Q: What is the target, and where is the site?

A: It is the KH-like domain of the GTPase Der from Novosphingobium aromaticivorans. The site spans a helix, the loop after it, a neighboring strand and the end of another helix.

Q: The target sequence is: KRVPTAALNRWFDDALAANPPPAPGGRRIKLRYITQAKTRPPGFVLFGTRLDQLPESYRRYLINGIRRELGFDAVPIRLTLRSPK

The starting antibody Fv is: VH: QVQLVQSGGGVVQPRRSLRLSCAASGFTFSDSNMHWVRQAPGKGLEWVAVILRLFGNKYYADSVKGRFTVSRDNSKNTLYLQMNSLRAEDTSVYYCARFGTSGYSYRGRGYQLDTWGQGTLVTVSS VL: QPVLTQPPSASGSPGQRVTISCSGSSSNIGRNYVNWYQQLPGTAPKLLIYSNNKRPSGVPDRFSGSKSGTSASLAISGLQSEDEAVYYCAALDSSIPFSWVFGGGTKLTVL

Here is the predicted structure of the unmutated complex.
Amino acid sequence: KRVPTAALNRWFDDALAANPPPAPGGRRIKLRYITQAKTRPPGFVLFGTRLDQLPESYRRYLINGIRRELGFDAVPIRLTLRSPK
Amino acid sequence: QVQLVQSGGGVVQPRRSLRLSCAASGFTFSDSNMHWVRQAPGKGLEWVAVILRLFGNKYYADSVKGRFTVSRDNSKNTLYLQMNSLRAEDTSVYYCARFGTSGYSYRGRGYQLDTWGQGTLVTVSS
Amino acid sequence: QPVLTQPPSASGSPGQRVTISCSGSSSNIGRNYVNWYQQLPGTAPKLLIYSNNKRPSGVPDRFSGSKSGTSASLAISGLQSEDEAVYYCAALDSSIPFSWVFGGGTKLTVL
């Protein structure tokens, strides 16, 4: 199963609106976009800056949302965080 | 241009029901999260409900939960608010509004109600 | 749900500058960008400022916004008679997904 990038990012925008990430130290973690890189098992890549500061609880929030809302229930999924330079 | 045109208001007795409509044009309605906001006479704005573009997820203010139902018909580009068990304190001008996103090159930038309908008066009076 | 606090009224003479304050909490302004809406008499609210300090097309640059911590401010310079309106601050609140909280509104009178 593959989610088109446009639909995935519409979901992502709504997930961020519902529960924005914290701003540790006053500096914002910048979440640019998400894409599905693999289908077996489903693998997603989140692009942004300062992603090393993203709390594990927020990472789980996104994974749980993908499972429940995008139809990956009971499927192991991977979420890789990429910060270009 | 982007437009929200409302209908369905009126005077109604307590404990009765009323359905409001909000017709959209000038944008892809099915791609938009849609909100209801109300304003009691002489008072400020109060958020009422949202229906999301995906999966029909809905959220409500505590003051209307269990009594009001938001819905949408994407084939008619129309948003609805079903108001049951109406009370005097529900008397307000009801606005529909489009949830917009804006800003720069990354997600989580900005969210706003960027387009509002003209408002529909609902008066609950015995 | 927390209600954002605004002064109920403000006034100024034509050409002057006035500021309108807005105070919230960590669950709204502290986590989310602030928007401002202008409501002219008898009309629907209109987006005036978004993302703390950005203006939509058609809003003059004499309107400006700022945010610090859990507070925000709208400044209007060069006051004109058409600025007479009620101004609302707003932010998303984390208590309910996608919920908006608003200030009580500030009625601006141009003297």
């Amino acid at each position: 199963k593959r989610v088109p990038t446009a639909a995935l990012n519409r979901w992502f925008d709504d997930a961020l609106a519902a529960n924005p990430p914290p701003a540790p130290g006053g500096r914002r973690i910048k979440l640019r976009y998400i894409t599905q890189a693999k289908t077996r098992p489903p693998g997603f890549v989140l692009f942004g800056t300062r992603l090393d500061q993203l709390p594990e609880s927020y990472r789980r929030y996104l994974i749980n949302g993908i499972r429940r809302e995008l139809g990956f229930d009971a499927v192991p999924i991977r979420l890789t965080l990429r910060s270009p330079k | 241009q982007v437009q929200l045109v409302q209908s369905g208001g009126g005077v109604v007795q307590p404990r009765r029901s009323l359905r409001l409509s909000c017709a959209a044009s000038g944008f892809t309605f099915s791609d938009s999260n849609m909100h209801w906001v109300r304003q009691a006479p002489g008072k400020g704005l109060e958020w009422v409900a949202v229906i999301l573009r995906l999966f029909g997820n809905k959220y409500y203010a505590d003051s209307v939960k269990g009594r009001f139902t938001v819905s949408r018909d994407n084939s008619k580009n129309t948003l609805y608010l079903q108001m049951n068990s109406l009370r005097a304190e529900d008397t307000s001008v009801y606005y529909c509004a489009r949830f917009g996103t804006s800003g720069y090159s990354y997600r989580g930038r900005g969210y706003q109600l960027d387009t509002w309908g003209q408002g529909t008066l609902v008066t609950v009076s015995s | 749900q927390p209600v954002l606090t605004q002064p109920p009224s403000a006034s100024g003479s034509p050409g002057q500058r006035v500021t309108i304050s807005c105070s919230g909490s960590s669950s709204n302004i502290g986590r989310n960008y602030v928007n401002w809406y202008q409501q002219l008499p008898g009309t629907a609210p209109k987006l005036l400022i978004y993302s703390n300090n950005k203006r939509p097309s058609g809003v003059p640059d004499r309107f400006s916004g700022s945010k610090s911590g859990t507070s925000a401010s709208l400044a209007i310079s060069g006051l004109q008679s058409e600025d007479e309106a009620v101004y609302y601050c707003a932010a998303l609140d984390s208590s309910i997904p996608f919920s908006w909280v608003f200030g009580g509104g500030t009625k601006l009178t141009v003297l």

How are its edits judged?

A: All structures and binding outcomes are computed, not measured. Each design is compared with the parent, the best design so far. Numbering is sequential along each chain. HC and LC mark the antibody's heavy and light chains, and residues without a chain label are the target's.

Q: What does HC N33H do?

A: It is predicted to bind much more weakly, so the parent stays. HC N33, in CDR-H1, hydrogen-bonds to D14, whereas the histidine design has no reliable pose. The larger ring may not fit where the small amide reaches the carboxylate.

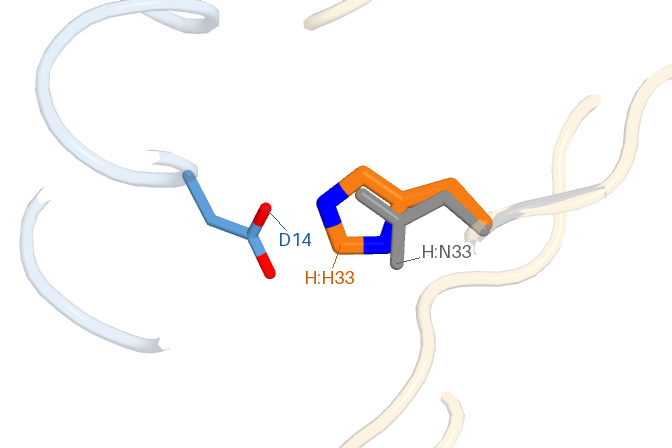
HC N33H is overlaid on the parent's pose near D14, with the old side chain gray, the new one orange and target residues blue. Here and below, any dashes link polar atoms that lie close in one sampled model; the text follows the consensus of the predictions, so the two can differ.

Q: And LC N32Y?

A: This design is predicted to bind more tightly and becomes the parent. The asparagine in CDR-L1 only grazes P20, but tyrosine rests against it and hydrogen-bonds to the A17 backbone. Aromatic rings pair well with proline, which probably helps. Elsewhere, HC R107 gains a hydrogen bond to N9, while HC F99 loosens from A17 and HC Y106 from R32.

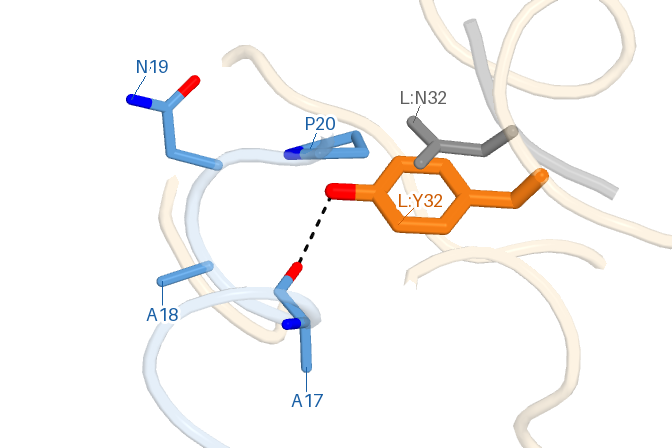
LC N32Y is shown with A17, A18, N19 and P20.

Q: How does HC Y111N fare?

A: Predicted binding is far weaker, and the edit is dropped. Asparagine keeps this CDR-H3 position's hydrogen bond to the A17 backbone but loses the ring's packing against that alanine. The pose shifts, and LC Y32 loses its own bond to A17. A hydrogen bond alone seems insufficient here.

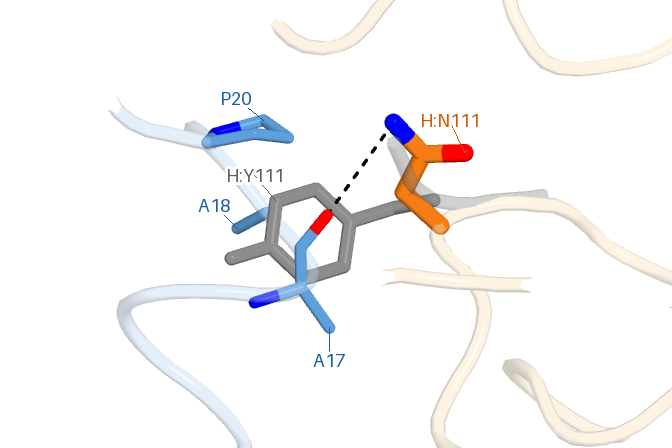
HC Y111N is shown near A17, A18 and P20, with the parent overlaid on the new pose.

Q: What about HC R53Y with HC Y104L?

A: The pair is predicted to bind much more weakly, and neither edit is kept. HC R53, in CDR-H2, forms a salt bridge with D14, lies against R10 and hydrogen-bonds to its backbone. HC Y104, in CDR-H3, only brushes L31 and R32. The new design cannot be placed with confidence. Losing the salt bridge is a plausible cause, but the edits are not separated.

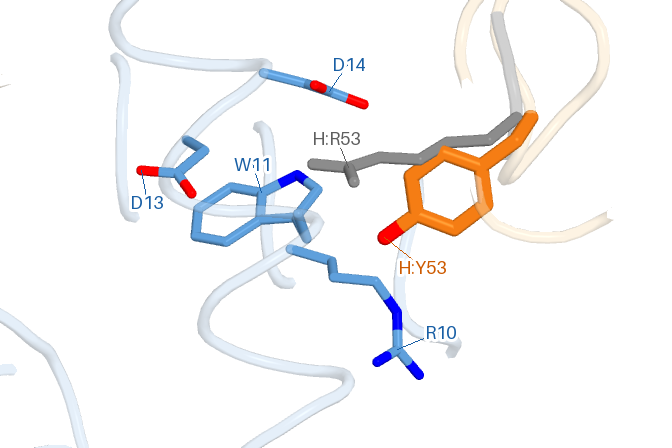
HC R53Y is overlaid on the parent's pose beside R10, W11, D13 and D14.

Q: What happens with HC F55D?

A: Much weaker binding is predicted, so the parent stands. The phenylalanine in CDR-H2 leans on E69, and with aspartate no dependable pose emerges. The edit removes a broad packing surface and probably puts one negative charge beside another.

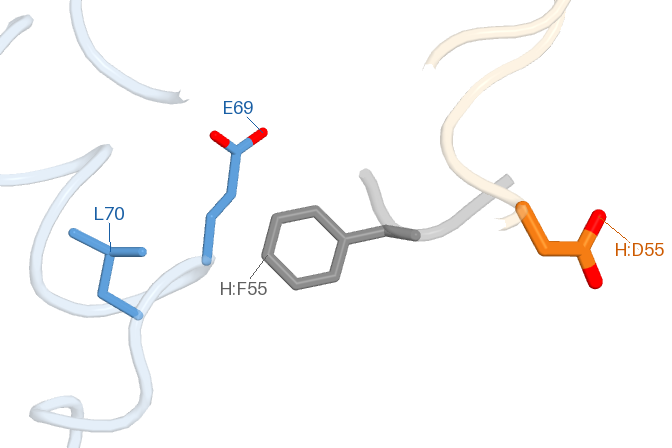
HC F55D is overlaid on the parent's pose near E69 and L70.

Q: And HC R53Y together with LC R31M?

A: This design is predicted to bind far more weakly and is set aside. Its pose is uncertain. Tyrosine cannot replace the charge pairing of HC R53 with D14, and methionine replaces a CDR-L1 arginine that rests on P20. Both designs containing HC R53Y fare badly, which casts suspicion on it without isolating it.

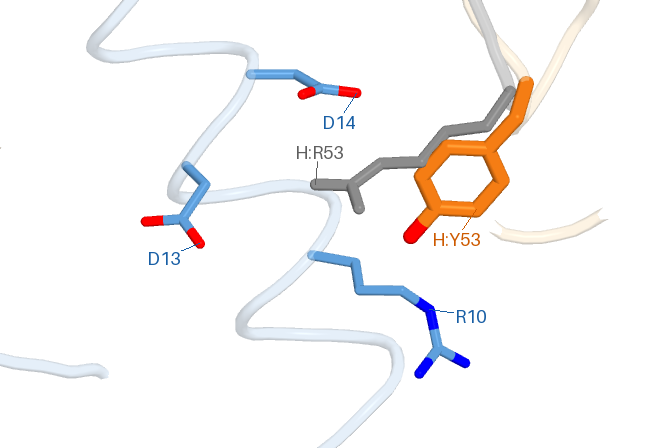
HC R53Y is overlaid on the parent's pose with R10, D13 and D14.

Q: What does LC F98Y do?

A: It is predicted to bind much more weakly, so phenylalanine stays. That CDR-L3 ring covers D14, A17 and A18. Tyrosine keeps D14 but leaves both alanines, instead touching and hydrogen-bonding to E69. The pose shifts, and despite some new contacts, HC F55 loses E69 and LC R31 loses P20. The hydroxyl may draw the ring off a patch that suits a nonpolar group.

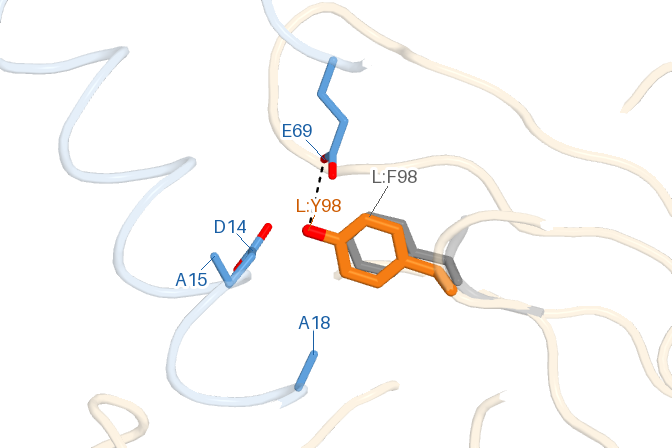
LC F98Y is shown with D14, A15, A18 and E69, with the parent overlaid on the new pose.

Q: What about HC F99P?

A: Binding is predicted to be far weaker, and the parent is unchanged. HC F99 makes only glancing contact with A17, yet the proline design has no trustworthy pose. That contact hardly explains the loss; proline may distort the base of CDR-H3.

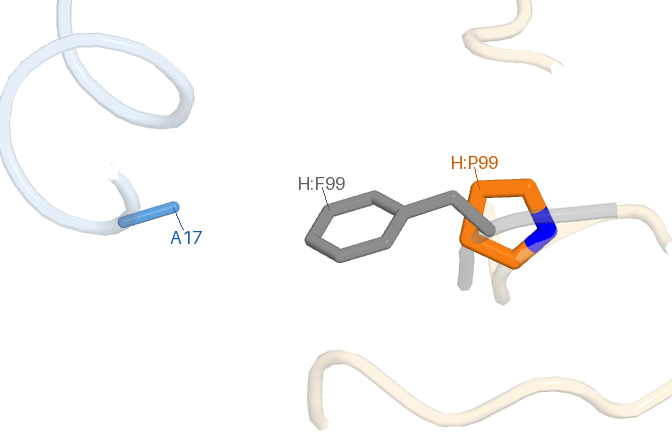
HC F99P is overlaid on the parent's pose near A17.

Q: How do LC Y32F and LC L92F fare together?

A: They are predicted to bind more weakly and are not carried forward. LC F32 still sits against P20 but has no hydroxyl to bond with the A17 backbone. In CDR-L3, LC F92 packs against A17, which leucine only skims. HC R107 also loses its bond to the R32 backbone. The added packing apparently fails to offset the lost bonds, though each edit's share is unknown.

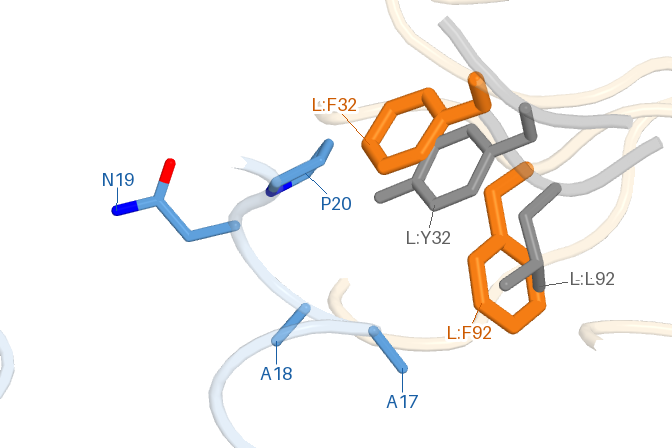
LC Y32F and LC L92F are shown with A17, A18, N19 and P20.

Q: And HC F99Y with HC Y104E?

A: The prediction is much weaker binding, so both are dropped. HC Y99 only grazes D14 and A17, and HC E104 gives up the tyrosine's faint contact with L31 and R32. In the shifted pose, LC Y32 gains packing against A18 but loses its A17 bond, while LC F98 loses A17 and LC R31 loses P20. Either edit might disturb the light chain indirectly by reshaping CDR-H3.

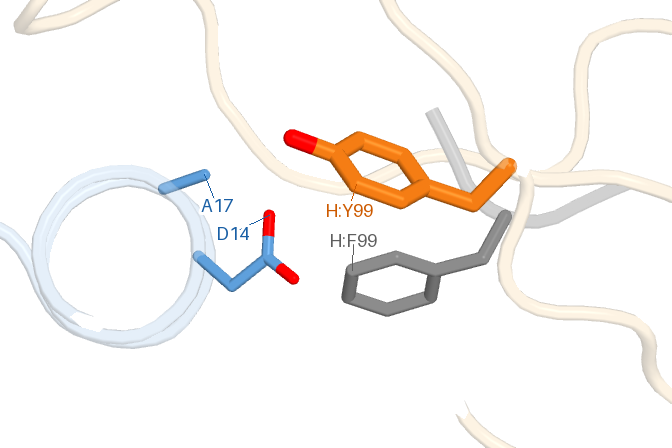
HC F99Y is shown near D14 and A17, with the parent overlaid on the new pose.

Q: What does HC L54I do?

A: It is predicted to bind far more weakly, and leucine is retained. HC L54, in CDR-H2, nestles against R10 and W11, while the isoleucine design has no reliable pose. The two residues are equal in size, so branching nearer the backbone may spoil the fit or the loop's shape.

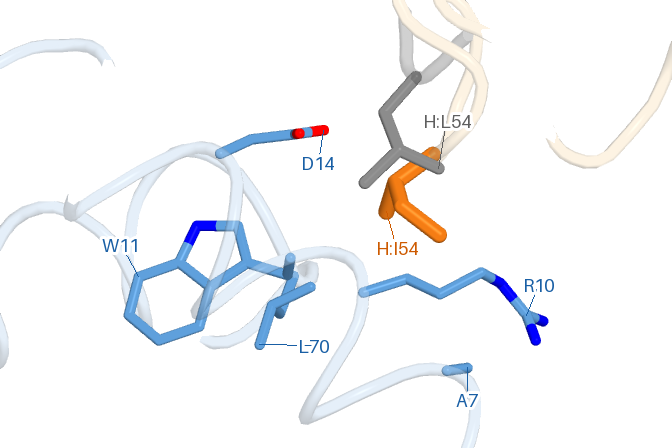
HC L54I is shown with A7, R10, W11, D14 and L70.

Q: What about LC R31S with LC Y33S?

A: Tighter binding is predicted, making this the new parent. Both CDR-L1 positions lose contact: LC S31 only brushes P20, and LC S33 lacks the tyrosine's slight touch on R28. The pose shifts, with HC N57 bonding to E69, HC Y106 regaining R32 and HC R109 taking over the D13 salt bridge from HC R107. Any benefit seems indirect, and this design alone cannot assign it to either edit.

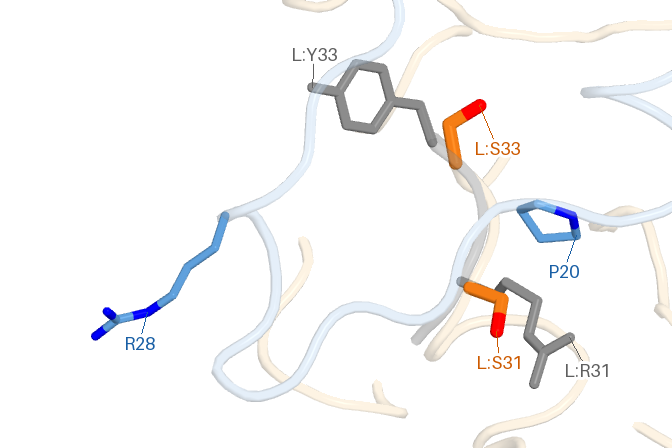
LC R31S and LC Y33S are shown with P20 and R28.

Q: And LC S31R, restoring the arginine?

A: This is predicted to bind more tightly and becomes the parent. Where serine hardly reaches P20, arginine lies against it and hydrogen-bonds to its backbone and to N19. HC R107 reclaims D13 from HC R109 and packs against N9 and F12. This design differs from the earlier LC N32Y parent only by LC Y33S, so that edit accounts for the gain between them, perhaps by letting the Fv settle differently.

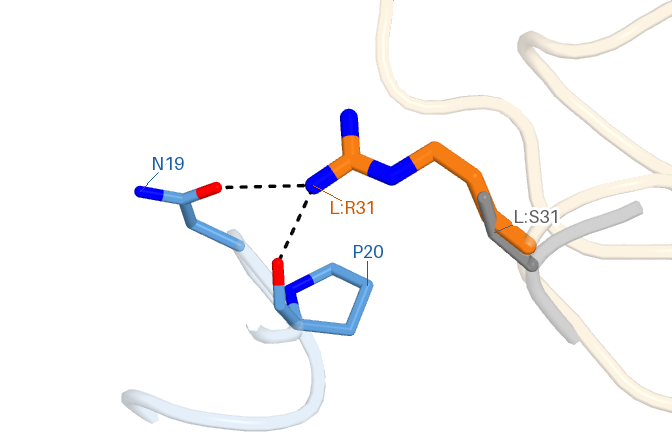
LC S31R is shown with N19 and P20.

Q: What happens with HC R53G and HC F55Y?

A: The design is predicted to bind much more weakly, so the parent stays. Glycine removes the side chain that engages R10 and D14, tyrosine adds a hydroxyl to the ring beside E69, and the pose becomes uncertain. Losing the arginine is again a likely cause, but is not isolated.

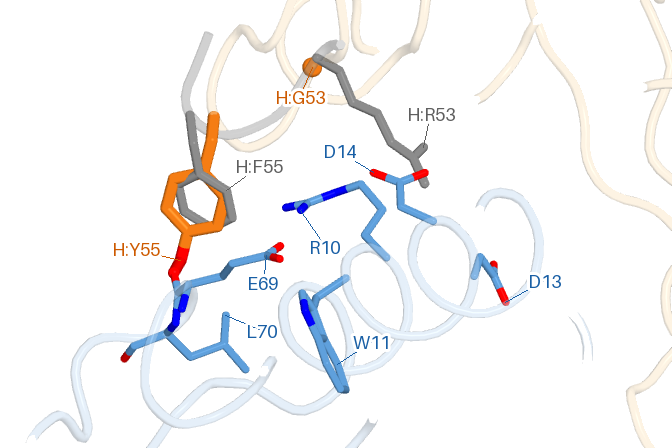
HC R53G and HC F55Y are shown with R10, W11, D13, D14, E69 and L70.

Q: And LC Y32N?

A: Predicted binding is far weaker, so tyrosine is kept. Asparagine loses the A17 backbone bond and only skims P20. Farther away, HC D31 loses a salt bridge with R10, HC Y106 loses K30, and HC R107 loses its backbone bond with L31. The tyrosine appears to steady the wider interface.

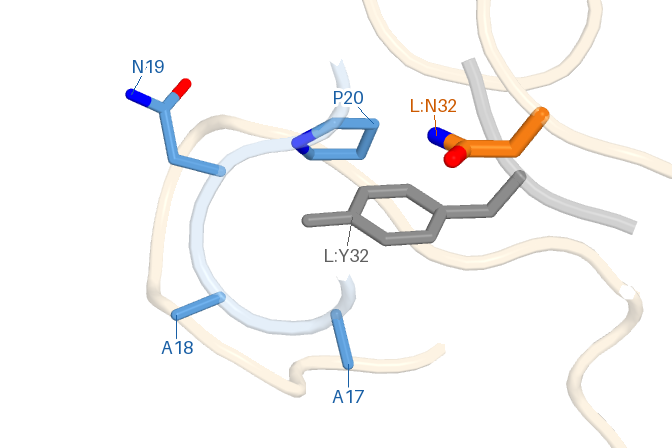
LC Y32N is shown with A17, A18, N19 and P20.

Q: What does HC Y106I do?

A: It is predicted to bind more weakly and is dropped. The CDR-H3 tyrosine lies against K30 and R32, whereas isoleucine makes no consistent contact. The pose shifts, and HC R107 loses N9, F12 and the D13 salt bridge. A flat aromatic ring probably suits these long, positively charged side chains better.

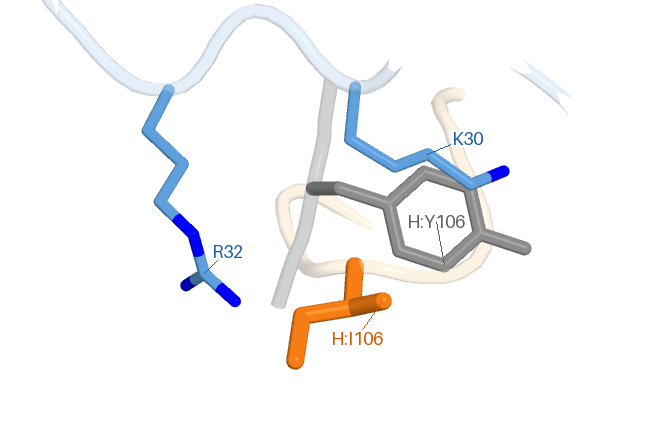
HC Y106I is shown near K30 and R32, with the parent overlaid on the new pose.

Q: Which design is best overall?

A: The one carrying LC N32Y and LC Y33S, with LC R31 restored. It is predicted to bind much more tightly than the start, with a confidently modelled interface.

Its sequence is: VH: QVQLVQSGGGVVQPRRSLRLSCAASGFTFSDSNMHWVRQAPGKGLEWVAVILRLFGNKYYADSVKGRFTVSRDNSKNTLYLQMNSLRAEDTSVYYCARFGTSGYSYRGRGYQLDTWGQGTLVTVSS VL: QPVLTQPPSASGSPGQRVTISCSGSSSNIGRYSVNWYQQLPGTAPKLLIYSNNKRPSGVPDRFSGSKSGTSASLAISGLQSEDEAVYYCAALDSSIPFSWVFGGGTKLTVL

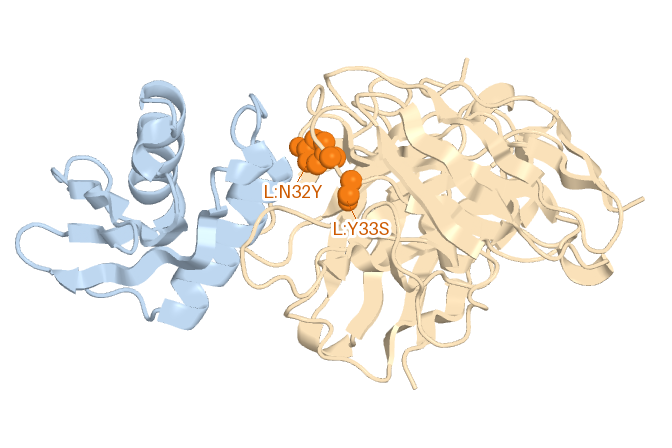
The final complex is shown with the target pale blue, the binder pale orange and side chains that differ from the start as orange spheres.

Q: What does this target want from a binder?

A: At the helix's acidic residues, the predictions favor arginines, HC R53 for D14 and HC R107 for D13, with the small amide of HC N33 also bonding to D14. HC R107 additionally grips the strand backbone. Packing comes from leucine at HC 54 against R10 and W11, phenylalanine at HC 55 against E69, and tyrosine at HC 106 against K30 and R32.

From A17 to P20, they favor rings and backbone hydrogen bonds: tyrosines at HC 111 and LC 32, phenylalanine at LC 98 and a long arginine at LC 31. At LC 33, serine is preferred to tyrosine.

They disfavor removing those rings, an acid beside E69, a hydroxyl on LC F98, histidine at HC 33, proline at HC 99, and even isoleucine in place of HC L54.